# Shaping a minibinder for a pentacotripeptide-repeat region

The target was the pentacotripeptide-repeat region of a PRORP domain-containing protein from fabids.

Target sequence: MVEASEMVSQFNRFKETGIKLDEACYNIVMNALCKLGEMDGAVALLIEMKGRRTIPDIVSYTTLIHGYCLEGKLNDALSLFHEMKMNGRKPDVVTYNVLVGGFSRNGVVQYNHLRLMYRG

Starting binder sequence: SEEEINEEAAARLGVSPPFRYDEEDGVIVLPGRPGNISVSLDEEDGEMTLIITIQPDGQEPIRIDIPAESEEEFDEIMENLIEQLVEQFKEQQQ

Structure prediction before any mutation:
Amino acid sequence: MVEASEMVSQFNRFKETGIKLDEACYNIVMNALCKLGEMDGAVALLIEMKGRRTIPDIVSYTTLIHGYCLEGKLNDALSLFHEMKMNGRKPDVVTYNVLVGGFSRNGVVQYNHLRLMYRG
Amino acid sequence: SEEEINEEAAARLGVSPPFRYDEEDGVIVLPGRPGNISVSLDEEDGEMTLIITIQPDGQEPIRIDIPAESEEEFDEIMENLIEQLVEQFKEQQQ
Repeated sequence: MVEASEMVSQFNRFKETGIKLDEACYNIVMNALCKLGEMDGAVALLIEMKGRRTIPDIVSYTTLIHGYCLEGKLNDALSLFHEMKMNGRKPDVVTYNVLVGGFSRNGVVQYNHLRLMYRG
Repeated sequence: SEEEINEEAAARLGVSPPFRYDEEDGVIVLPGRPGNISVSLDEEDGEMTLIITIQPDGQEPIRIDIPAESEEEFDEIMENLIEQLVEQFKEQQQ
């Protein structure tokens, strides 16, 4: 079993070899950085993916959105949510749950008149 | 009758009053409650059910099962819920 800080260290060593890294490798390290509370570093990897023409996927965005929600940075999480849609990455149930949970736990302590669509 | 419709909706959704069903607009209106909201999607045989759980502090949990006929309908429900939460978040910041 590999600790998050060790994953980051291994990733940096592997990156020095010049081998092109795929989305899965970036996503694993993004998640590790989020667990370490290093959101600036995790977001920097998203930017690095684009610069190396490794296209961020749903997991890339959802991982960072979740990290922002855990830190209570809801506006940043929402910005990434809009960015993922603008880049053609369709949110799934995991993405929606992360956002709904983030706003209900950290931002909205009491809600009034929530209206749920139901086409019985 | 509105009461019969609400009872049928409650049975299908697994929710007891005091929620209200607005048949004209096709929405379920929830009373305001503090608490965590979680969502999940259950798919069986091409049928999708959106499960929404509200866990208020010190109160009984509320579970709402909403059948969705398509992935597009699911997305509409989720996008609308997020929009409502965002609007209420912005109001509470003032």

Every structure and binding effect described here was predicted by computation, not measured.

## Round 1: Position 79

We began with aspartate in place of Glu79, in the binder's second helix. The glutamate formed a salt bridge with target Lys85, and both leaned on and hydrogen-bonded to target Tyr96.

Computed binding stayed about level, so the starting design remained the incumbent. Aspartate lost the packing but kept the polar links, suggesting that a shorter acid could do the job.

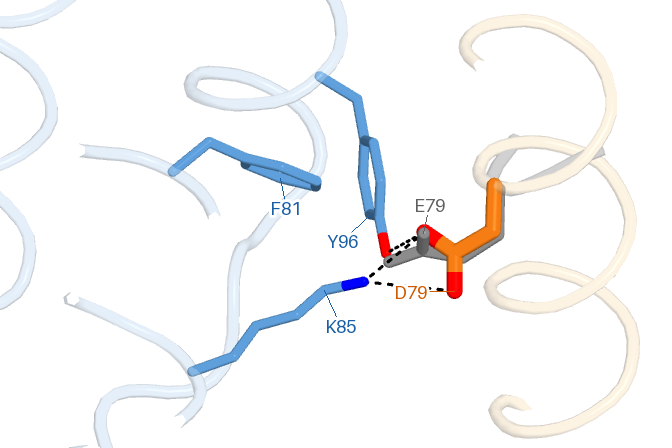
Aspartate in place of Glu79 near target Phe81, Lys85 and Tyr96, with the old side chain gray, the new one orange and target residues blue. Dashes in these pictures mark polar contacts in a single prediction; the discussion ignores those that don't recur across predictions.

## Round 2: Positions 32 and 74

Next came valine in place of Gly32, in a binder loop, and leucine in place of Phe74, in the second helix. The glycine only grazed target Tyr111, Asn112 and His113; the phenylalanine rested against target Val93 and Tyr96.

The pair was predicted to boost binding and became the incumbent. Val32 nestled against target Tyr111, His113 and Leu114 and made a backbone hydrogen bond with Asn112, while the binder's Leu74 had no lasting target contact. Filling the space beside the loop plausibly helped, though neither substitution was tested alone.

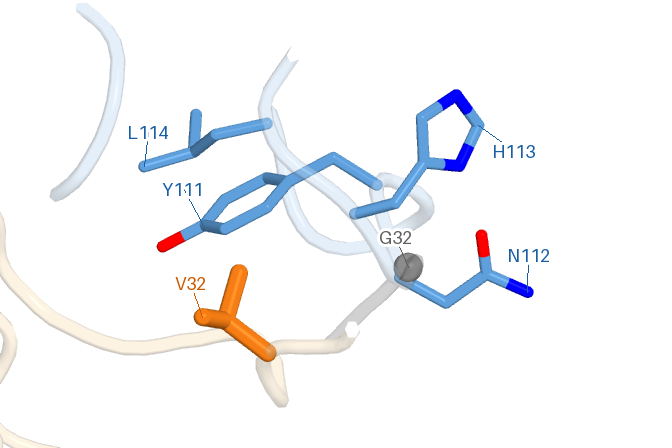
Valine in place of Gly32 beside target Tyr111, Asn112, His113 and Leu114, with the old binder laid onto the new pose.

## Round 3: Position 50

In the binder's fourth strand, we had serine in place of Leu50, which just brushed target Val93.

Computed binding went down, and the incumbent stayed. Serine made no regular target contact, and binder Met78 lost its hold on Val93. Perhaps the leucine supported the binder's core in a way that a small polar residue could not.

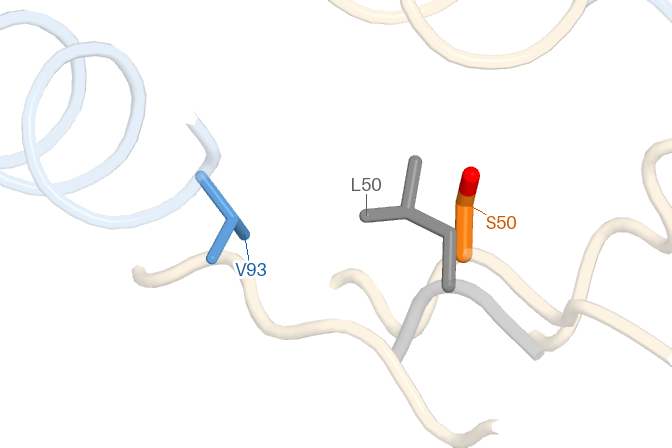
Serine in place of Leu50, shown with target Val93.

## Round 4: Positions 8 and 75

This round put leucine in place of Glu8, in the binder's first helix, and leucine in place of Asp75, in its second. Glu8 skimmed target Tyr118, and Asp75 formed a salt bridge with target Lys90.

The variant was predicted to bind much more weakly and was dropped. Leu8 had no stable target contact, while Leu75 lay against target Asp92 and Tyr96. Trading a charge pair for a hydrocarbon beside an acid may have been costly, although the substitution at position 8 could share the blame.

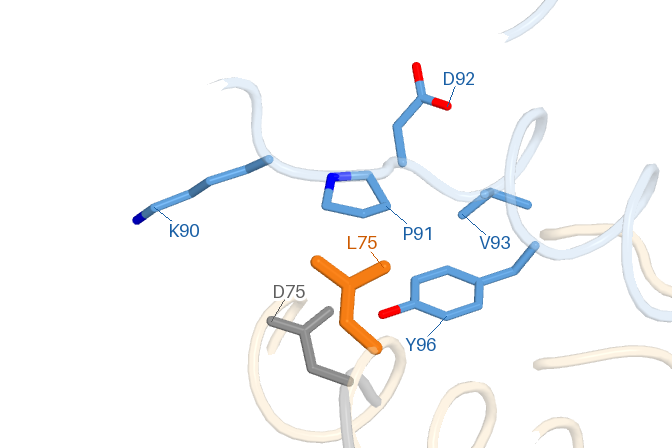
Leucine in place of Asp75 among target Lys90, Pro91, Asp92, Val93 and Tyr96.

## Round 5: Position 82

Back in the binder's second helix, we had leucine in place of Ile82, which sat against target Tyr96, Leu99 and Val100.

This was expected to enhance affinity, and it became the incumbent. Leucine kept Tyr96 and Leu99 and also reached target Phe81. With its branch farther from the backbone, it probably fitted this hydrophobic patch better; leucine also tends to suit helices.

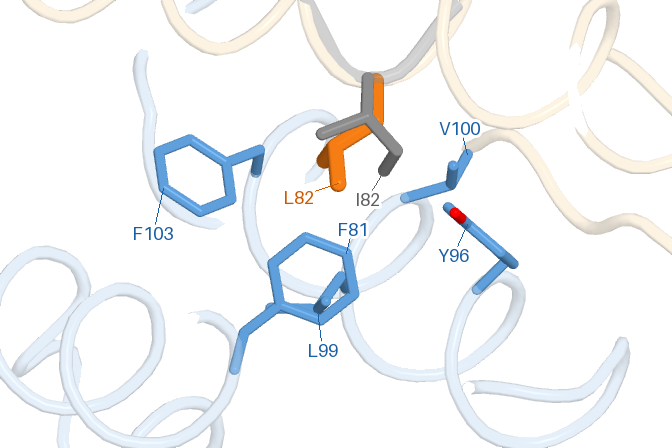
Leucine in place of Ile82 among target Phe81, Tyr96, Leu99, Val100 and Phe103.

## Round 6: Position 80

On the same helix came glutamine in place of Asn80, a neighbor of target Met117.

The model saw little change in binding, and the incumbent stood. Glutamine touched target Leu116 and Met117 and hydrogen-bonded to the latter's backbone. Meanwhile, binder Ile37, Ile52 and Ile54 lost hydrophobic contacts, possibly cancelling any gain.

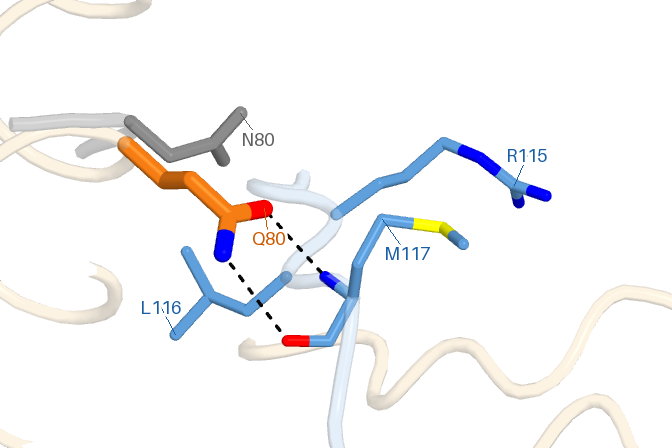
Glutamine in place of Asn80 beside target Arg115, Leu116 and Met117.

## Round 7: Positions 80 and 89

Glutamine in place of Asn80 returned, now with tyrosine in place of Phe89, farther along the binder's helix. The asparagine adjoined target Met117, and the phenylalanine met target Leu74 and Phe103.

Predicted affinity hardly moved, so neither was kept. Gln80 again bonded to the Met117 backbone, and Tyr89 retained the old ring's partners while adding target Gly107. Since glutamine alone had been neutral, the extra hydroxyl seemed merely tolerated.

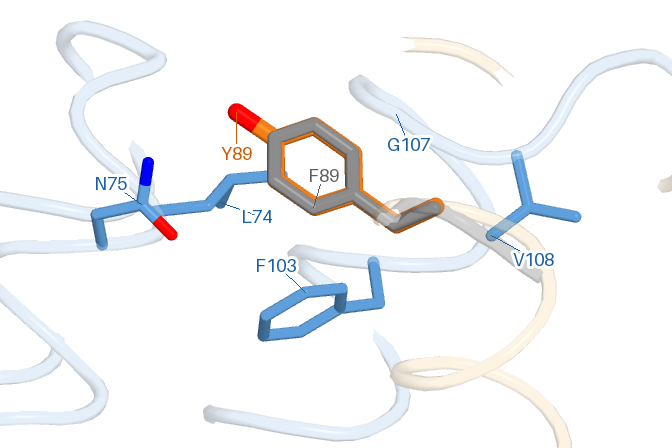
Tyrosine in place of Phe89 near target Leu74, Asn75, Phe103, Gly107 and Val108.

## Round 8: Positions 26 and 33

Here we had valine in place of Gly26, in the binder's second strand, and methionine in place of Arg33, in the following loop. Gly26 shared a backbone hydrogen bond with target Tyr118, and Arg33 bonded to the backbone of target Val109.

By the model, the variant was about as likely to bind, and the incumbent stayed. Val26 leaned on Tyr118 and bonded instead to the backbone of target Leu116; Met33 only brushed Val109. Gains and losses may have balanced.

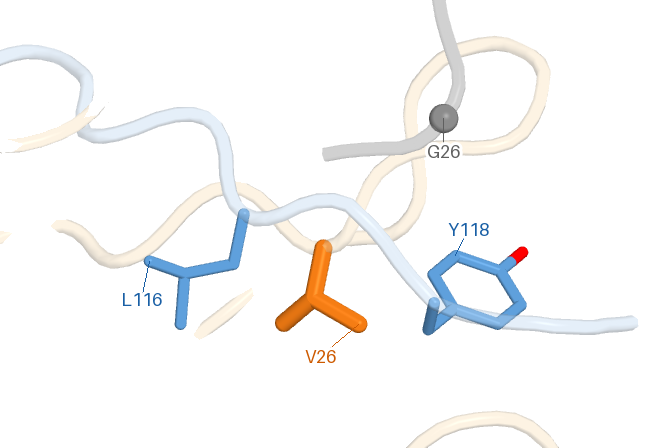
Valine in place of Gly26 beside target Leu116 and Tyr118, with the old binder laid onto the new pose.

## Round 9: Positions 27 and 36

The binder's second and third strands received glutamate in place of Val27 and leucine in place of Asn36. The valine touched target Leu116, while the asparagine lay loosely near target Gly101, Ser104 and Arg105.

Computed binding went up, and both entered the incumbent. Glu27 lay along target Arg115 and formed a salt bridge with it, as binder Asp25 gave up its own. Leu36 settled against Gly101 and Arg105. Either a better-placed charge or the added packing could explain the gain.

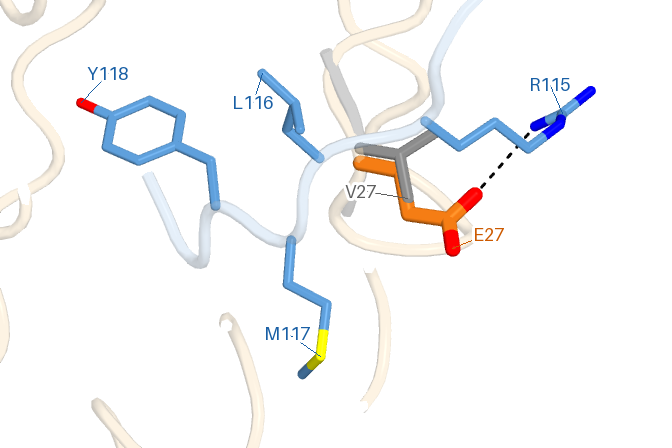
Glutamate in place of Val27 near target Arg115, Leu116, Met117 and Tyr118.

## Round 10: Positions 29 and 35

Those same strands then carried methionine in place of Val29 and tyrosine in place of Gly35. Val29 rested on target Arg115, and the backbone of Gly35 hydrogen-bonded to target Tyr111.

The combination was predicted to diminish binding and was set aside. Met29 only grazed target Asn112 and His113, and Tyr35 scarcely reached target Ser104 and Val108. Both old interactions vanished, so the larger side chains may have disturbed a close fit.

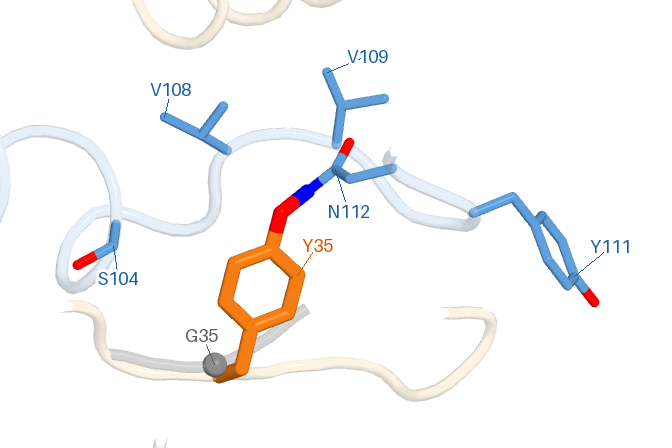
Tyrosine in place of Gly35 near target Ser104, Val108, Val109, Tyr111 and Asn112.

## Round 11: Position 39

In the binder's third strand came histidine in place of Val39. The valine pressed against target Tyr96 and Asn97, and its backbone hydrogen-bonded to Asn97.

This variant was far less likely to bind, by the model, and was discarded. It could not be placed reliably on the target, leaving its contacts unknown. A larger, polar ring may not have fitted the valine's space.

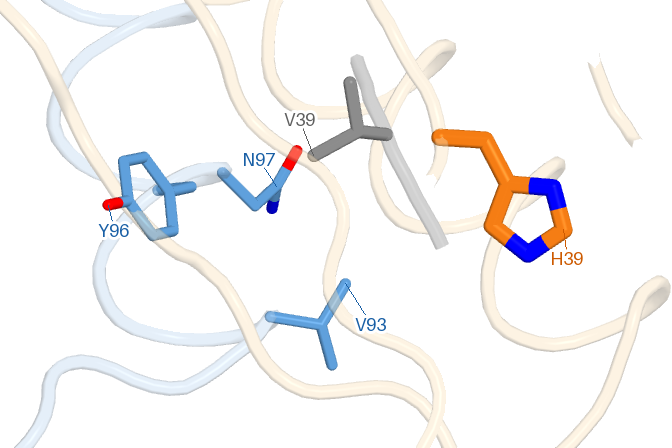
Histidine in place of Val39 near target Val93, Tyr96 and Asn97, with the variant laid onto the earlier design's pose.

## Round 12: Positions 28 and 89

Now we had valine in place of Ile28, in the binder's second strand, and leucine in place of Phe89, in its second helix. Ile28 paired its backbone with target Leu116 and touched Tyr118; Phe89 met target Leu74, Phe103 and Val108.

The pair was expected to reduce affinity, so the incumbent remained. Both new residues kept the same partners, which left the decline unexplained by their contacts. Smaller side chains may simply have filled those spaces less well.

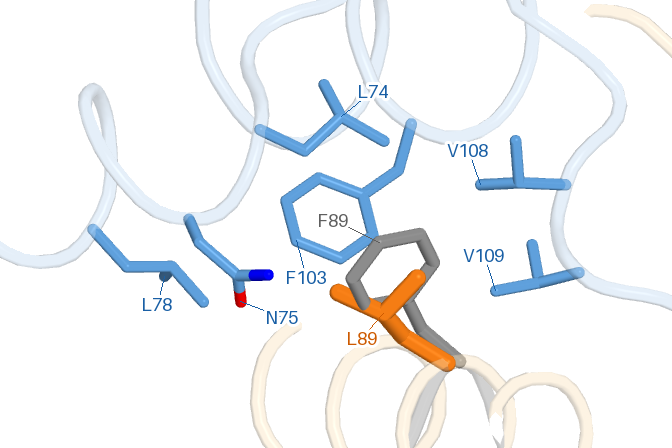
Leucine in place of Phe89 among target Leu74, Asn75, Leu78, Phe103, Val108 and Val109.

## Round 13: Positions 37 and 40

The binder's third strand took glutamine in place of Ile37 and phenylalanine in place of Ser40. Ile37 nestled among target Val100, Ser104, Tyr111 and Leu114, with a backbone hydrogen bond to Ser104. Ser40 just skimmed target Val93.

Computed binding fell sharply, and neither was retained. The model found no trustworthy arrangement of the complex. A polar amide in a largely hydrophobic pocket was a plausible cause, but the bulky phenylalanine could also have interfered.

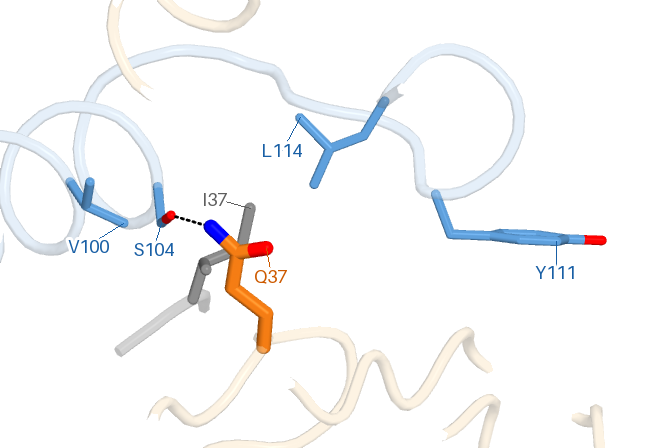
Glutamine in place of Ile37, shown with target Val100, Ser104, Tyr111 and Leu114.

## Round 14: Position 41

Farther along that strand, we had valine in place of Leu41, which contacted target Val93.

Predicted binding was essentially unchanged, as was the incumbent. Valine still reached Val93, so a smaller hydrophobic residue apparently sufficed.

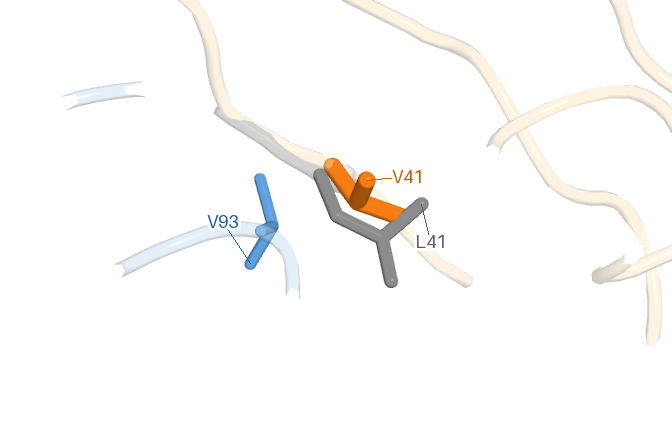
Valine in place of Leu41 beside target Val93.

## Round 15: Position 50

We returned to the binder's fourth strand with isoleucine in place of Leu50, the residue at the fringe of target Val93.

The variant was predicted to bind about as tightly and was not adopted. Like serine earlier, isoleucine had no persistent target contact, yet it carried no evident penalty. That contrast suggested that hydrophobic bulk here served the binder's own fold.

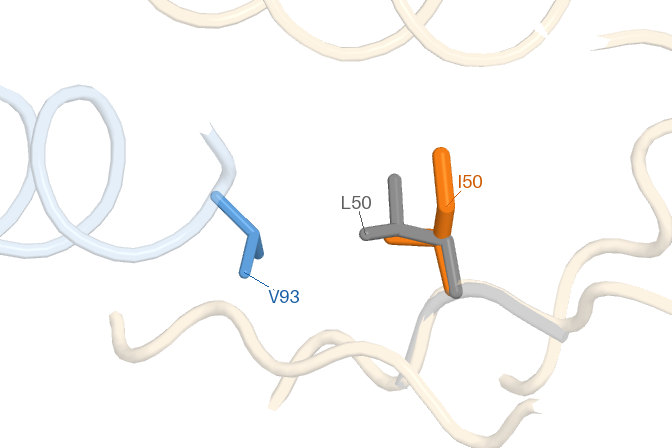
Isoleucine in place of Leu50, shown with target Val93.

## Round 16: Positions 32 and 92

This round combined leucine in place of Val32, in the binder's loop, with glutamate in place of Gln92, late in its second helix. Val32 touched target Tyr111, His113 and Leu114 and bonded to the Asn112 backbone. Gln92 lay against target Val109 and Gln110, hydrogen-bonding to the latter's backbone.

Binding was predicted to weaken, and the incumbent held. Leu32 kept its backbone bond but lost Tyr111, as did binder Pro34 and Gly35. Glu92, unable to donate a side-chain hydrogen bond, only brushed its former partners. Either change could have loosened the grip on this target loop.

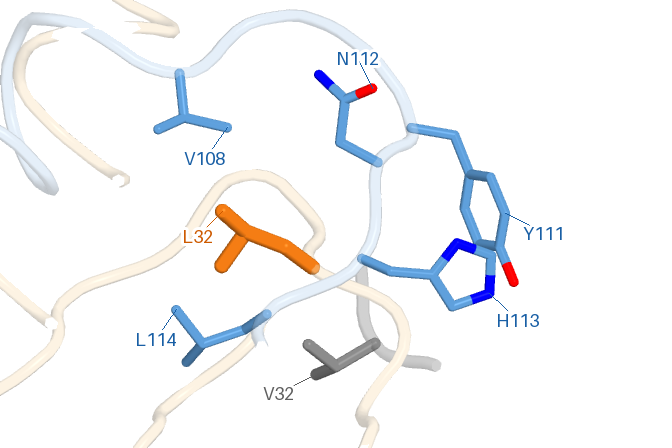
Leucine in place of Val32 near target Val108, Tyr111, Asn112, His113 and Leu114.

## Round 17: Positions 21 and 27

The binder's first and second strands carried methionine in place of Tyr21 and isoleucine in place of Glu27. Tyr21 leaned on target Tyr118 and hydrogen-bonded to its backbone, while Glu27 formed the salt bridge with target Arg115.

By the model, this design was less likely to bind, and it was dropped. Met21 hardly reached Tyr118; Ile27 still touched Arg115 but could not pair with its charge. The lost polar links probably mattered, though their effects could not be separated.

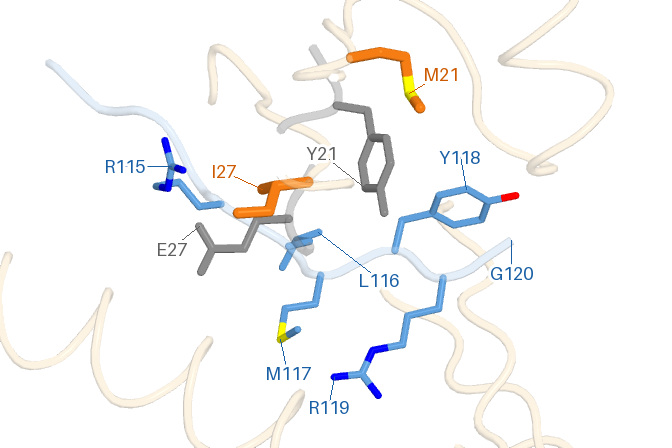
Isoleucine in place of Glu27 and methionine in place of Tyr21, along target Arg115 through Gly120.

## Round 18: Positions 37 and 73

Here came valine in place of Ile37, in the binder's third strand, and phenylalanine in place of Glu73, in its second helix. Ile37 filled the space among target Val100, Ser104, Tyr111 and Leu114, while Glu73 grazed target Arg119.

The pair was expected to reduce affinity greatly, and the incumbent stayed. Phe73 lay against Arg119, and Val37 kept Val100 and Ser104 but fell short of Tyr111 and Leu114. An underfilled pocket was a likely contributor, although both substitutions at position 37 had come with a second change.

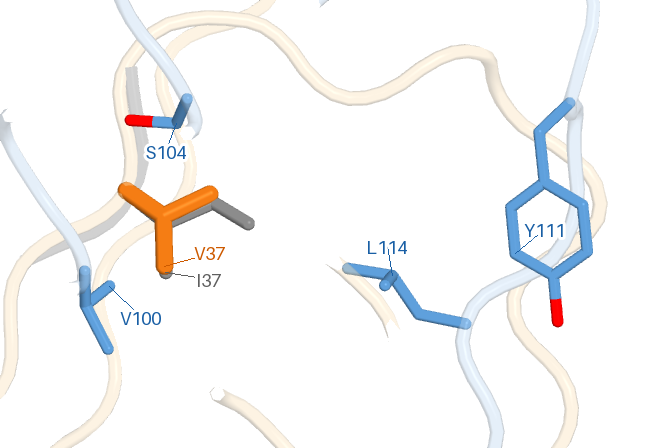
Valine in place of Ile37 among target Val100, Ser104, Tyr111 and Leu114.

## What the target wanted

The best design was the incumbent from round 9, carrying Glu27, Val32, Leu36, Leu74 and Leu82. It was predicted to bind far more tightly than the starting design, with a confidently modelled interface.

Final binder sequence: SEEEINEEAAARLGVSPPFRYDEEDGEIVLPVRPGLISVSLDEEDGEMTLIITIQPDGQEPIRIDIPAESEEELDEIMENLLEQLVEQFKEQQQ

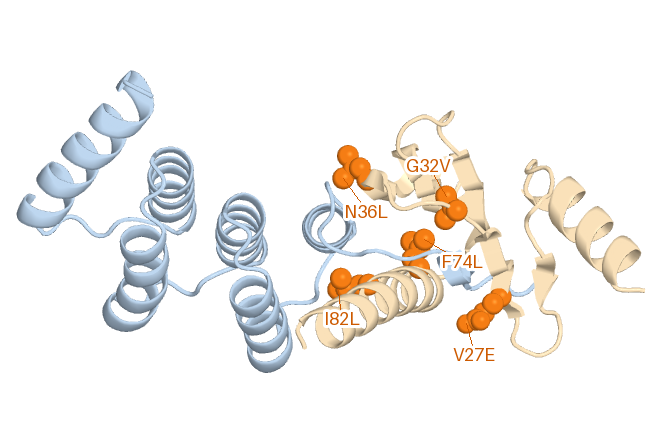
The final complex, with the target pale blue, the binder pale orange and side chains that differ from the start as orange spheres.

The predictions favored a binder that paired backbones with the target's strand and adjoining loops, using positions 26, 28, 30 and 32, while covering its hydrophobic helical face. On that face, the preferred binder residues were leucine at 82, compact valine at 39 and isoleucine at 37, supported by Met78, Leu85, Val86 and an aromatic ring at 89. Valine at 32 and leucine at 36 each arrived in a favorable pair.

Around this core, the predictions favored acids at binder positions 27, 75 and 79, facing target Arg115, Lys90 and Lys85, along with the hydrogen bonds of binder Tyr21, Gly35 and Gln92. Positions 41, 50, 79 and 80 tolerated conservative substitutions.

The clearest things to avoid were histidine at 39 and serine at 50. Paired substitutions also cautioned against shrinking Ile37 or making it polar, enlarging Gly35, and removing the acids at 27 and 75.